# Substitutions in a nanobody designed against Facklamia Veg protein

The target is the Veg protein from Facklamia.

Target sequence: MPKDLVAIKSMLDERVGEEIIVTVQMGRKKKRERRGTLAETYRSIFVVDLKEEDNIDRISFSYRDVLTNSVEIEF

Starting nanobody (VHH), numbered sequentially rather than by an antibody scheme: QLQLVESGGGLVQAGGSLRLSCTASGSTYFMGWFRQGPGKEREFVAVIYVRDGRTYYVDSVKGRFTISRDNAKNTLYLQMNSLKSEDTAVYYCAALPGNPYYLKVYWGKGTRVTVSS

Structure prediction before any mutation:
Amino acid sequence: MPKDLVAIKSMLDERVGEEIIVTVQMGRKKKRERRGTLAETYRSIFVVDLKEEDNIDRISFSYRDVLTNSVEIEF
Amino acid sequence: QLQLVESGGGLVQAGGSLRLSCTASGSTYFMGWFRQGPGKEREFVAVIYVRDGRTYYVDSVKGRFTISRDNAKNTLYLQMNSLKSEDTAVYYCAALPGNPYYLKVYWGKGTRVTVSS
Repeated sequence: MPKDLVAIKSMLDERVGEEIIVTVQMGRKKKRERRGTLAETYRSIFVVDLKEEDNIDRISFSYRDVLTNSVEIEF
Repeated sequence: QLQLVESGGGLVQAGGSLRLSCTASGSTYFMGWFRQGPGKEREFVAVIYVRDGRTYYVDSVKGRFTISRDNAKNTLYLQMNSLKSEDTAVYYCAALPGNPYYLKVYWGKGTRVTVSS
């Protein structure tokens, strides 16, 4: 585990199963915000279940995506 | 919203020392230093975890740089000794707030360090 990412993983580990709002940067002031659940955490990635109309999208992100602000999580 | 203010950058000769500071406007979970040299990607330098005081460094600065924190002042320090020309960069403070409701890393505007031969 890269040392700069340990804190991010630790905070997510403690909150597996919680409902969340995920905001993803799409580029040039584009953001996409979706509600869902923090499903699982792994060594290098975490997995979220995000609501999309009638479906649930299961998506993974890296902890570095949080560090760089490519993704933001609200609990 | 967490605010980070860096200071302490400047011009220094190779072999010299410099101390950077970063003051946070609120509580933090971790704080760290990153740097971006001319024409390079931003890279990790050092991090300190607030709860237990653990510190980690990139290999190229081990033994020369020391990260520390004054918990009472919410201030992060980077003591840089034995500076080399390759340490020339803009140094950024980064922090993860202690707020349990929002996971977002905050970045300072940076402070410039120039190491001359």

Every structure, gain, loss and neutral effect described here is computed, not measured.

## Step 1. Y102T/V105I

The double substitution Y102T/V105I is predicted to be deleterious. In the starting design, the first baseline, binder Y102 hydrogen-bonds to target E72 and lies against E74, while binder V105 touches target L67 and makes a backbone hydrogen bond to N69. Threonine shortens one side chain and isoleucine enlarges the other, but the variant cannot be placed reliably, and neither change can be singled out.

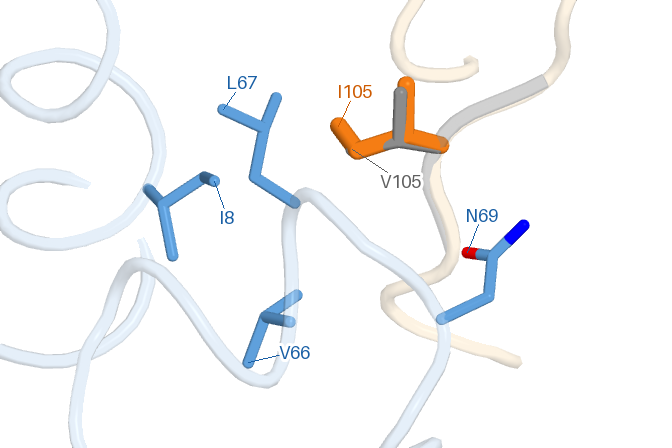
V105I near target V66, L67 and N69, with the old side chain gray, the new one orange and target residues blue. In every panel, a dashed line is a polar contact in that particular model; a bond that most other predictions lack is treated as absent in the text.

## Step 2. L103W

L103W is predicted to be strongly deleterious. Binder L103 sits among the hydrophobic target residues M11, L12, V66 and I73, and its backbone pairs with that of I73. With tryptophan, no dependable binding mode emerges. The indole is probably too large for a pocket that accommodates leucine.

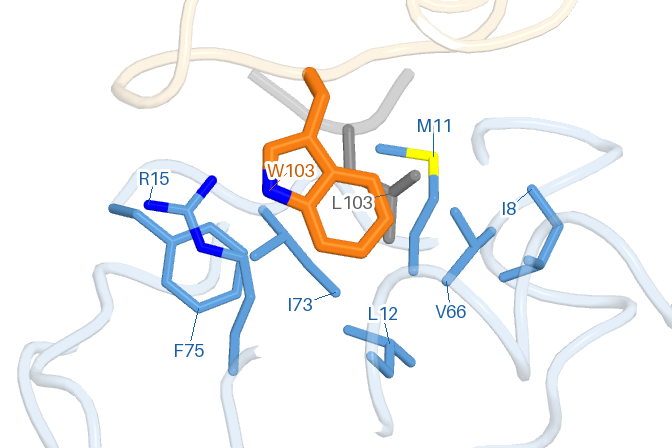
L103W among target M11, L12, V66 and I73.

## Step 3. Y102F

A neutral effect is predicted for Y102F, and the baseline is unchanged. Removing the hydroxyl from binder Y102 eliminates the hydrogen bond to target E72, while the ring still rests against target E74. That bond therefore seems to contribute little, as is common where water can satisfy the same polar groups.

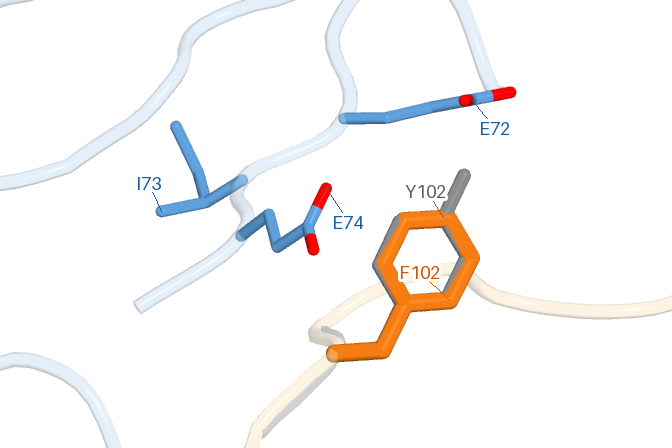
Y102F beside target E72, I73 and E74.

## Step 4. F30M/L103K

Together, F30M/L103K are predicted to be strongly deleterious. Binder F30 normally contacts A7 on a target helix, and binder L103 occupies the hydrophobic pocket; the variant's position is uncertain. The cost of burying a charged lysine is a plausible cause, although losing the aromatic ring at binder position 30 may also matter.

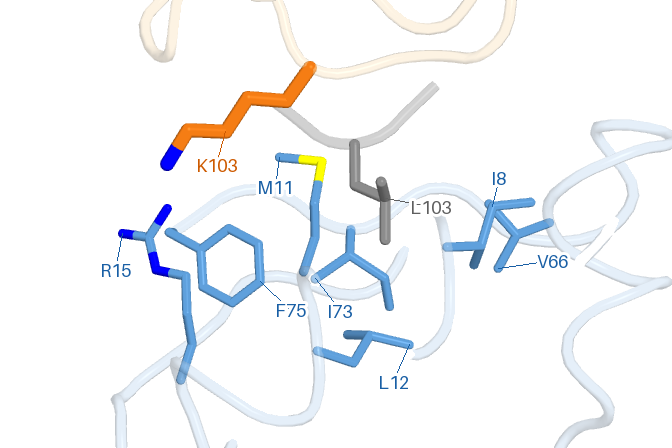
L103K, overlaid on the baseline pose, with target M11, L12, V66 and I73.

## Step 5. Y101M/L103W

For Y101M/L103W, the prediction is strongly deleterious. Binder Y101 forms a main-chain hydrogen bond with target F75, which methionine could in principle keep, but the variant yields no trustworthy complex. L103W alone incurs a large penalty in step 2, so this result says little about Y101M.

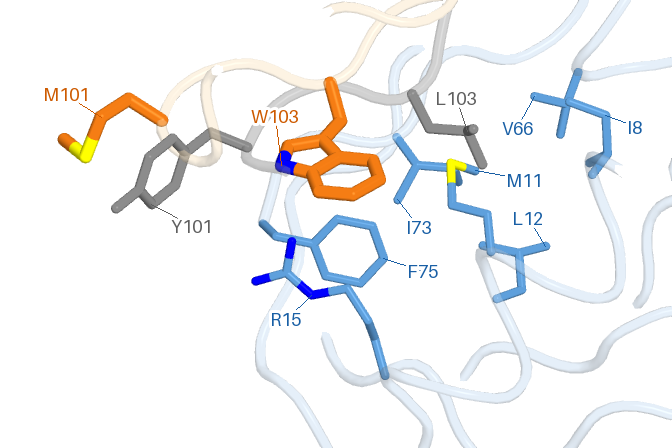
Y101M/L103W with target M11, L12, V66, I73 and F75.

## Step 6. R54T

R54T is predicted to be neutral and is not retained. Neither arginine nor threonine at binder position 54 makes a persistent contact with the target, which probably explains why a long, charged side chain can be exchanged for a small, uncharged one.

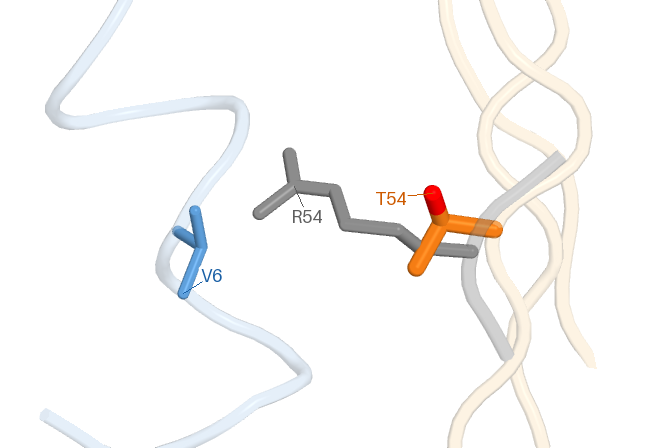
R54T shown with target V6.

## Step 7. Y49V/L96Y

The pair Y49V/L96Y is predicted to be deleterious. Binder Y49 lies against target A7 and hydrogen-bonds to the backbone of K3 and A7, while binder L96 touches target M11. Valine cannot make those side-chain bonds, and tyrosine at position 96 may crowd the target helix. Either could explain the loss, since the variant's contacts cannot be assigned reliably.

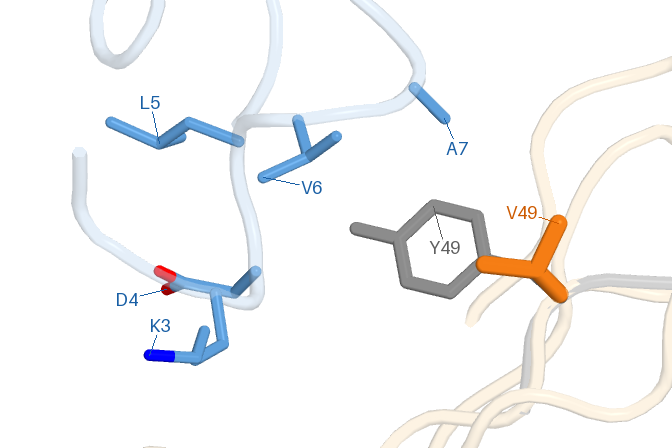
Y49V, superimposed on the baseline pose, with target K3 through A7.

## Step 8. L96D/V105M

L96D/V105M has a strongly deleterious predicted effect. In the baseline, binder L96 and V105 meet the nonpolar side chains of target M11 and L67, respectively. Aspartate brings a charge to the first contact and methionine a longer chain to the second, and no well-defined complex results. Both are plausible liabilities, but their effects are not separated.

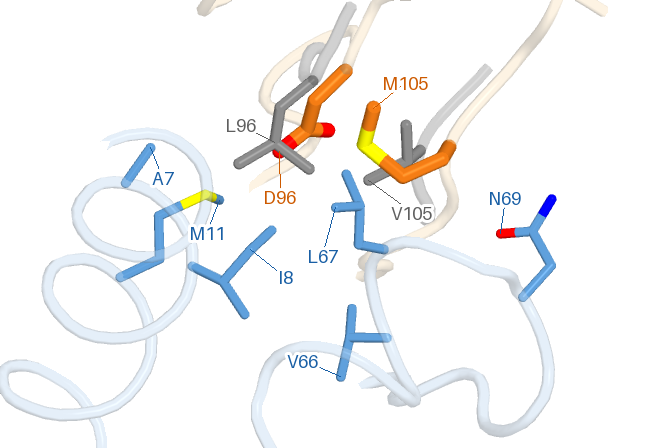
L96D/V105M with target A7, M11, L67 and N69.

## Step 9. Y29I

Y29I is predicted to be beneficial and enters the baseline. Binder Y29 contacts both A7 and M11 on the target helix, whereas I29 contacts only M11. A compact aliphatic side chain may suit the methionine surface better than a bulky phenol, although the contacts alone do not explain the gain.

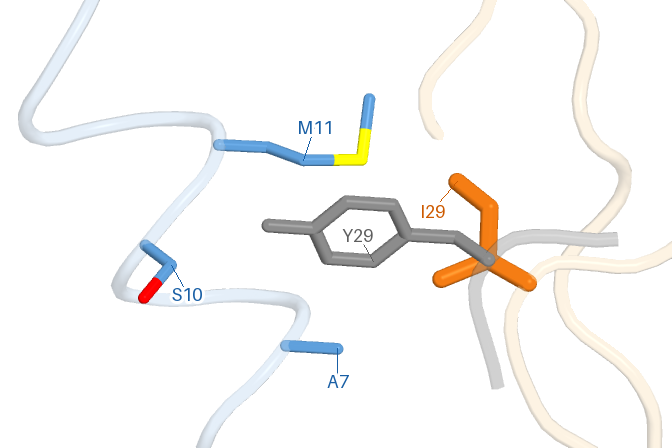
Y29I beside target A7, S10 and M11.

## Step 10. L96R

On the new baseline, L96R is predicted to be strongly deleterious. Binder L96 makes a nonpolar contact with target M11, and the arginine variant has no reliable placement. This single substitution suggests that the site tolerates a long, charged side chain poorly. The losses with tyrosine and aspartate, though each comes in a pair, also fit a preference for a medium-sized hydrophobic residue.

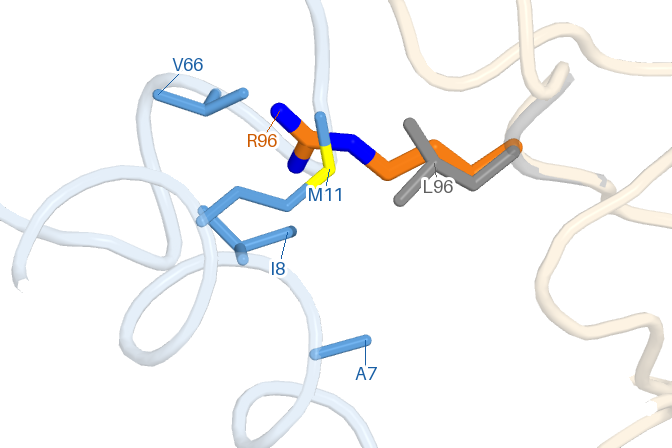
L96R, overlaid on the baseline pose, with target A7, I8, M11 and V66.

## Step 11. Y56E

A strongly deleterious effect is predicted for Y56E. Binder Y56 rests against target K3, so glutamate might seem able to form a salt bridge, yet the modelled complex becomes uncertain. The aromatic ring probably offers the lysine a broad packing surface that a flexible acidic side chain cannot replace.

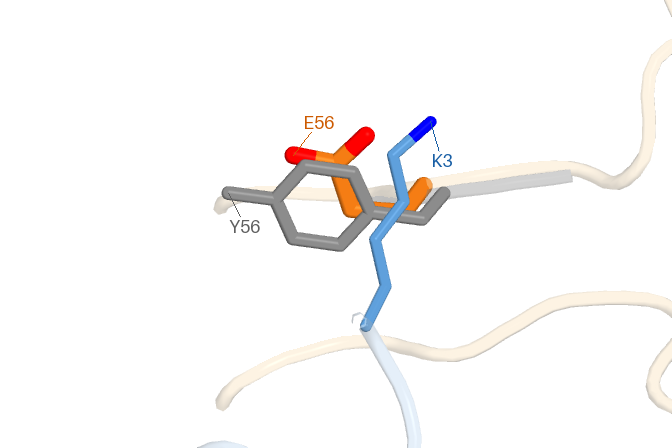
Y56E next to target K3.

## Step 12. Y102T

Y102T alone is predicted to be neutral, and the baseline keeps tyrosine. Here binder Y102 lies against target E74 without the earlier bond to E72, and T102 only grazes target I73 and E74. Like the hydroxyl in step 3, the ring appears dispensable. This points to V105I as the likelier source of the loss in step 1, although the baselines differ.

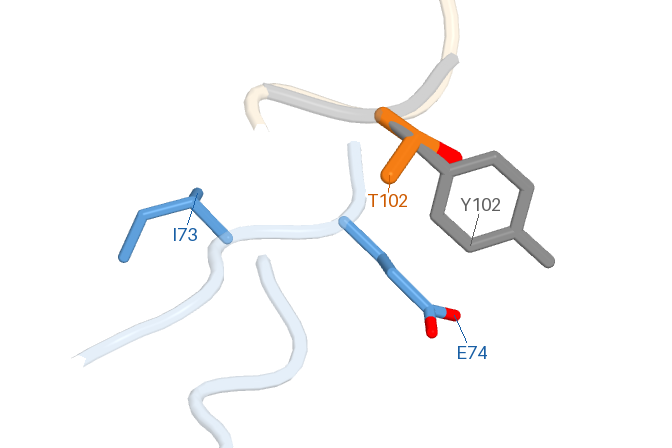
Y102T beside target I73 and E74.

## Step 13. P97S/V105L

The combination P97S/V105L is predicted to be strongly deleterious. Binder P97 has no lasting target contact, whereas binder V105 meets target L67 and N69; how the variant would dock is unclear. Isoleucine, methionine and leucine at position 105 all appear in deleterious pairs, suggesting limited room. None is tested alone, however, and removing the proline could also loosen the binder loop.

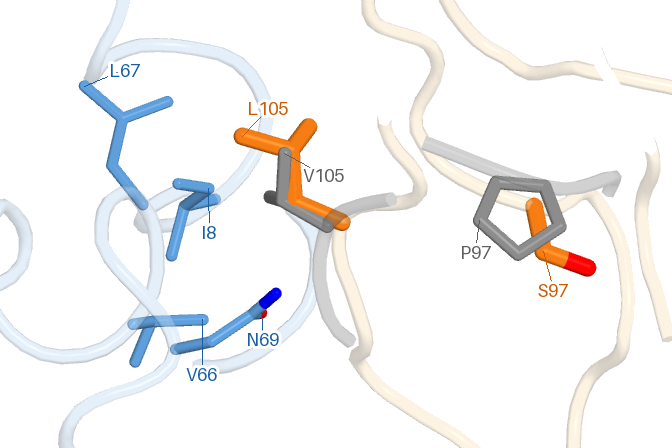
P97S/V105L with target I8, V66, L67 and N69.

## Step 14. Y101Q

The prediction for Y101Q is beneficial, and this variant becomes the baseline. Binder Q101 keeps the main-chain hydrogen bond that tyrosine makes with target F75. Such a bond needs no particular side chain, which may explain why glutamine is tolerated but does not account for the improvement.

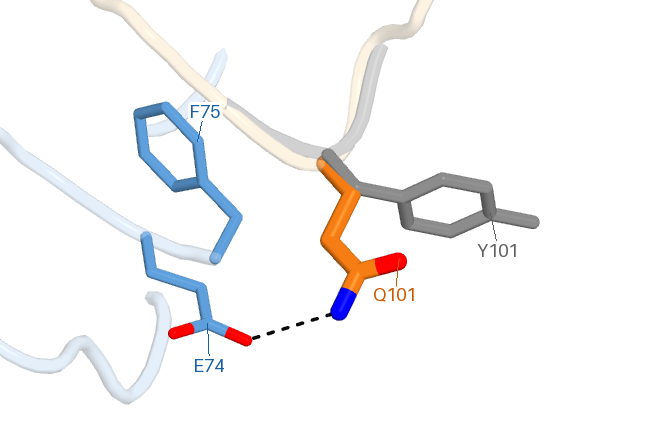
Y101Q near target E74 and F75.

## Step 15. P100W

P100W is predicted to be deleterious. The backbone of binder P100 hydrogen-bonds to target R15, whereas W100 loses this bond and makes only marginal contact with the arginine. Proline restricts backbone rotation and may hold the binder loop in a shape that suits the target.

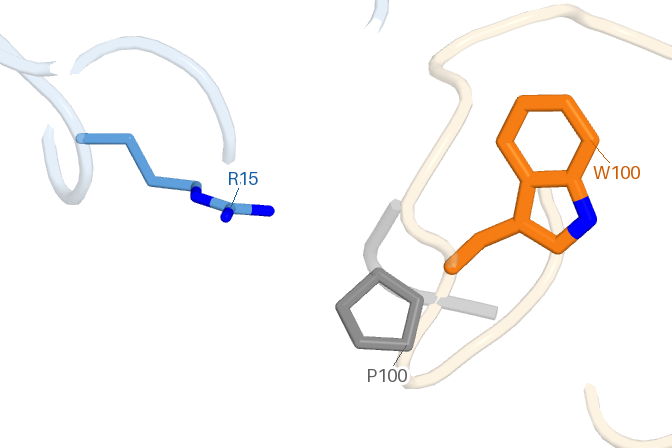
P100W beside target R15.

## Step 16. T28S/Q101Y

T28S/Q101Y is predicted to be beneficial, and both substitutions are carried forward. Neither threonine nor serine at binder position 28 touches the target consistently, and the restored binder Y101 keeps the backbone bond to target F75. The variant differs from the step 9 baseline only by T28S, so the net gain since then appears to come from serine, for reasons the contacts do not reveal. Whether tyrosine or glutamine is preferable alongside S28 is untested.

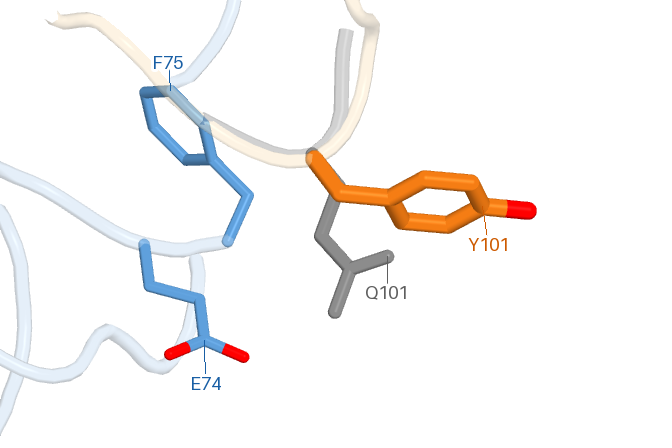
Q101Y near target E74 and F75.

## Step 17. P100Y

For P100Y, a deleterious effect is predicted, and proline stays. Binder Y100 preserves the backbone hydrogen bond to target R15, so losing that bond cannot explain both this result and step 15. A need for proline's rigidity, or poor tolerance of a large aromatic group, would fit both.

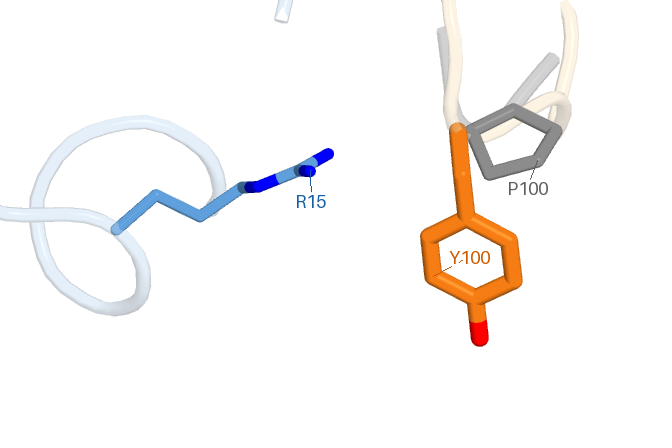
P100Y beside target R15.

## Final design

The best design is the step 16 baseline, which carries T28S/Y29I relative to the start.

Final sequence: QLQLVESGGGLVQAGGSLRLSCTASGSSIFMGWFRQGPGKEREFVAVIYVRDGRTYYVDSVKGRFTISRDNAKNTLYLQMNSLKSEDTAVYYCAALPGNPYYLKVYWGKGTRVTVSS

Together these substitutions are predicted to be strongly beneficial, and the interface is modelled with moderate confidence.

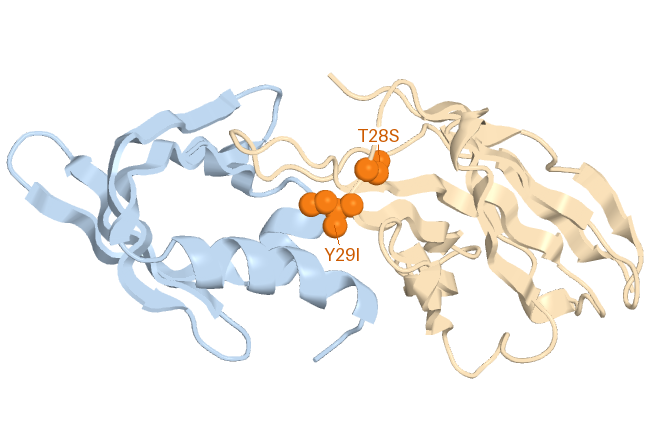
The final complex, with the target pale blue, the binder pale orange and the T28S/Y29I side chains as orange spheres.

## What the target wants from a binder

The predictions favor a binder loop that combines a close hydrophobic fit with backbone hydrogen bonds. Binder L103 fills the pocket formed by target M11, L12, V66 and I73, while the backbones of binder residues 100, 101, 103 and 105 bond to target R15, F75, I73 and N69, respectively. Leucine is favored at 103, proline at 100 and, on evidence from pairs only, valine at 105. Binder position 101 accepts tyrosine or glutamine, and 102 accepts tyrosine, phenylalanine or threonine.

Along the target's N-terminal helix, the predictions favor uncharged packing partners: binder I29 against target M11, binder Y56 against target K3, and binder L96, which meets target M11 initially and A7 in the final model. Binder S28 is favored without a steady contact. Binder F30 and Y49 also touch target A7, but are changed only in pairs. Other contacts persist untested: binder F34 and F44 with target D4, binder F34 and W107 with target L67, and the salt bridge from binder K104 to target E72.

On the binder, the predictions disfavor tryptophan at 103, arginine at 96, glutamate at 56 and large aromatics at 100. With less certainty, they also argue against lysine at 103, aspartate or tyrosine at 96, and side chains larger than valine at 105.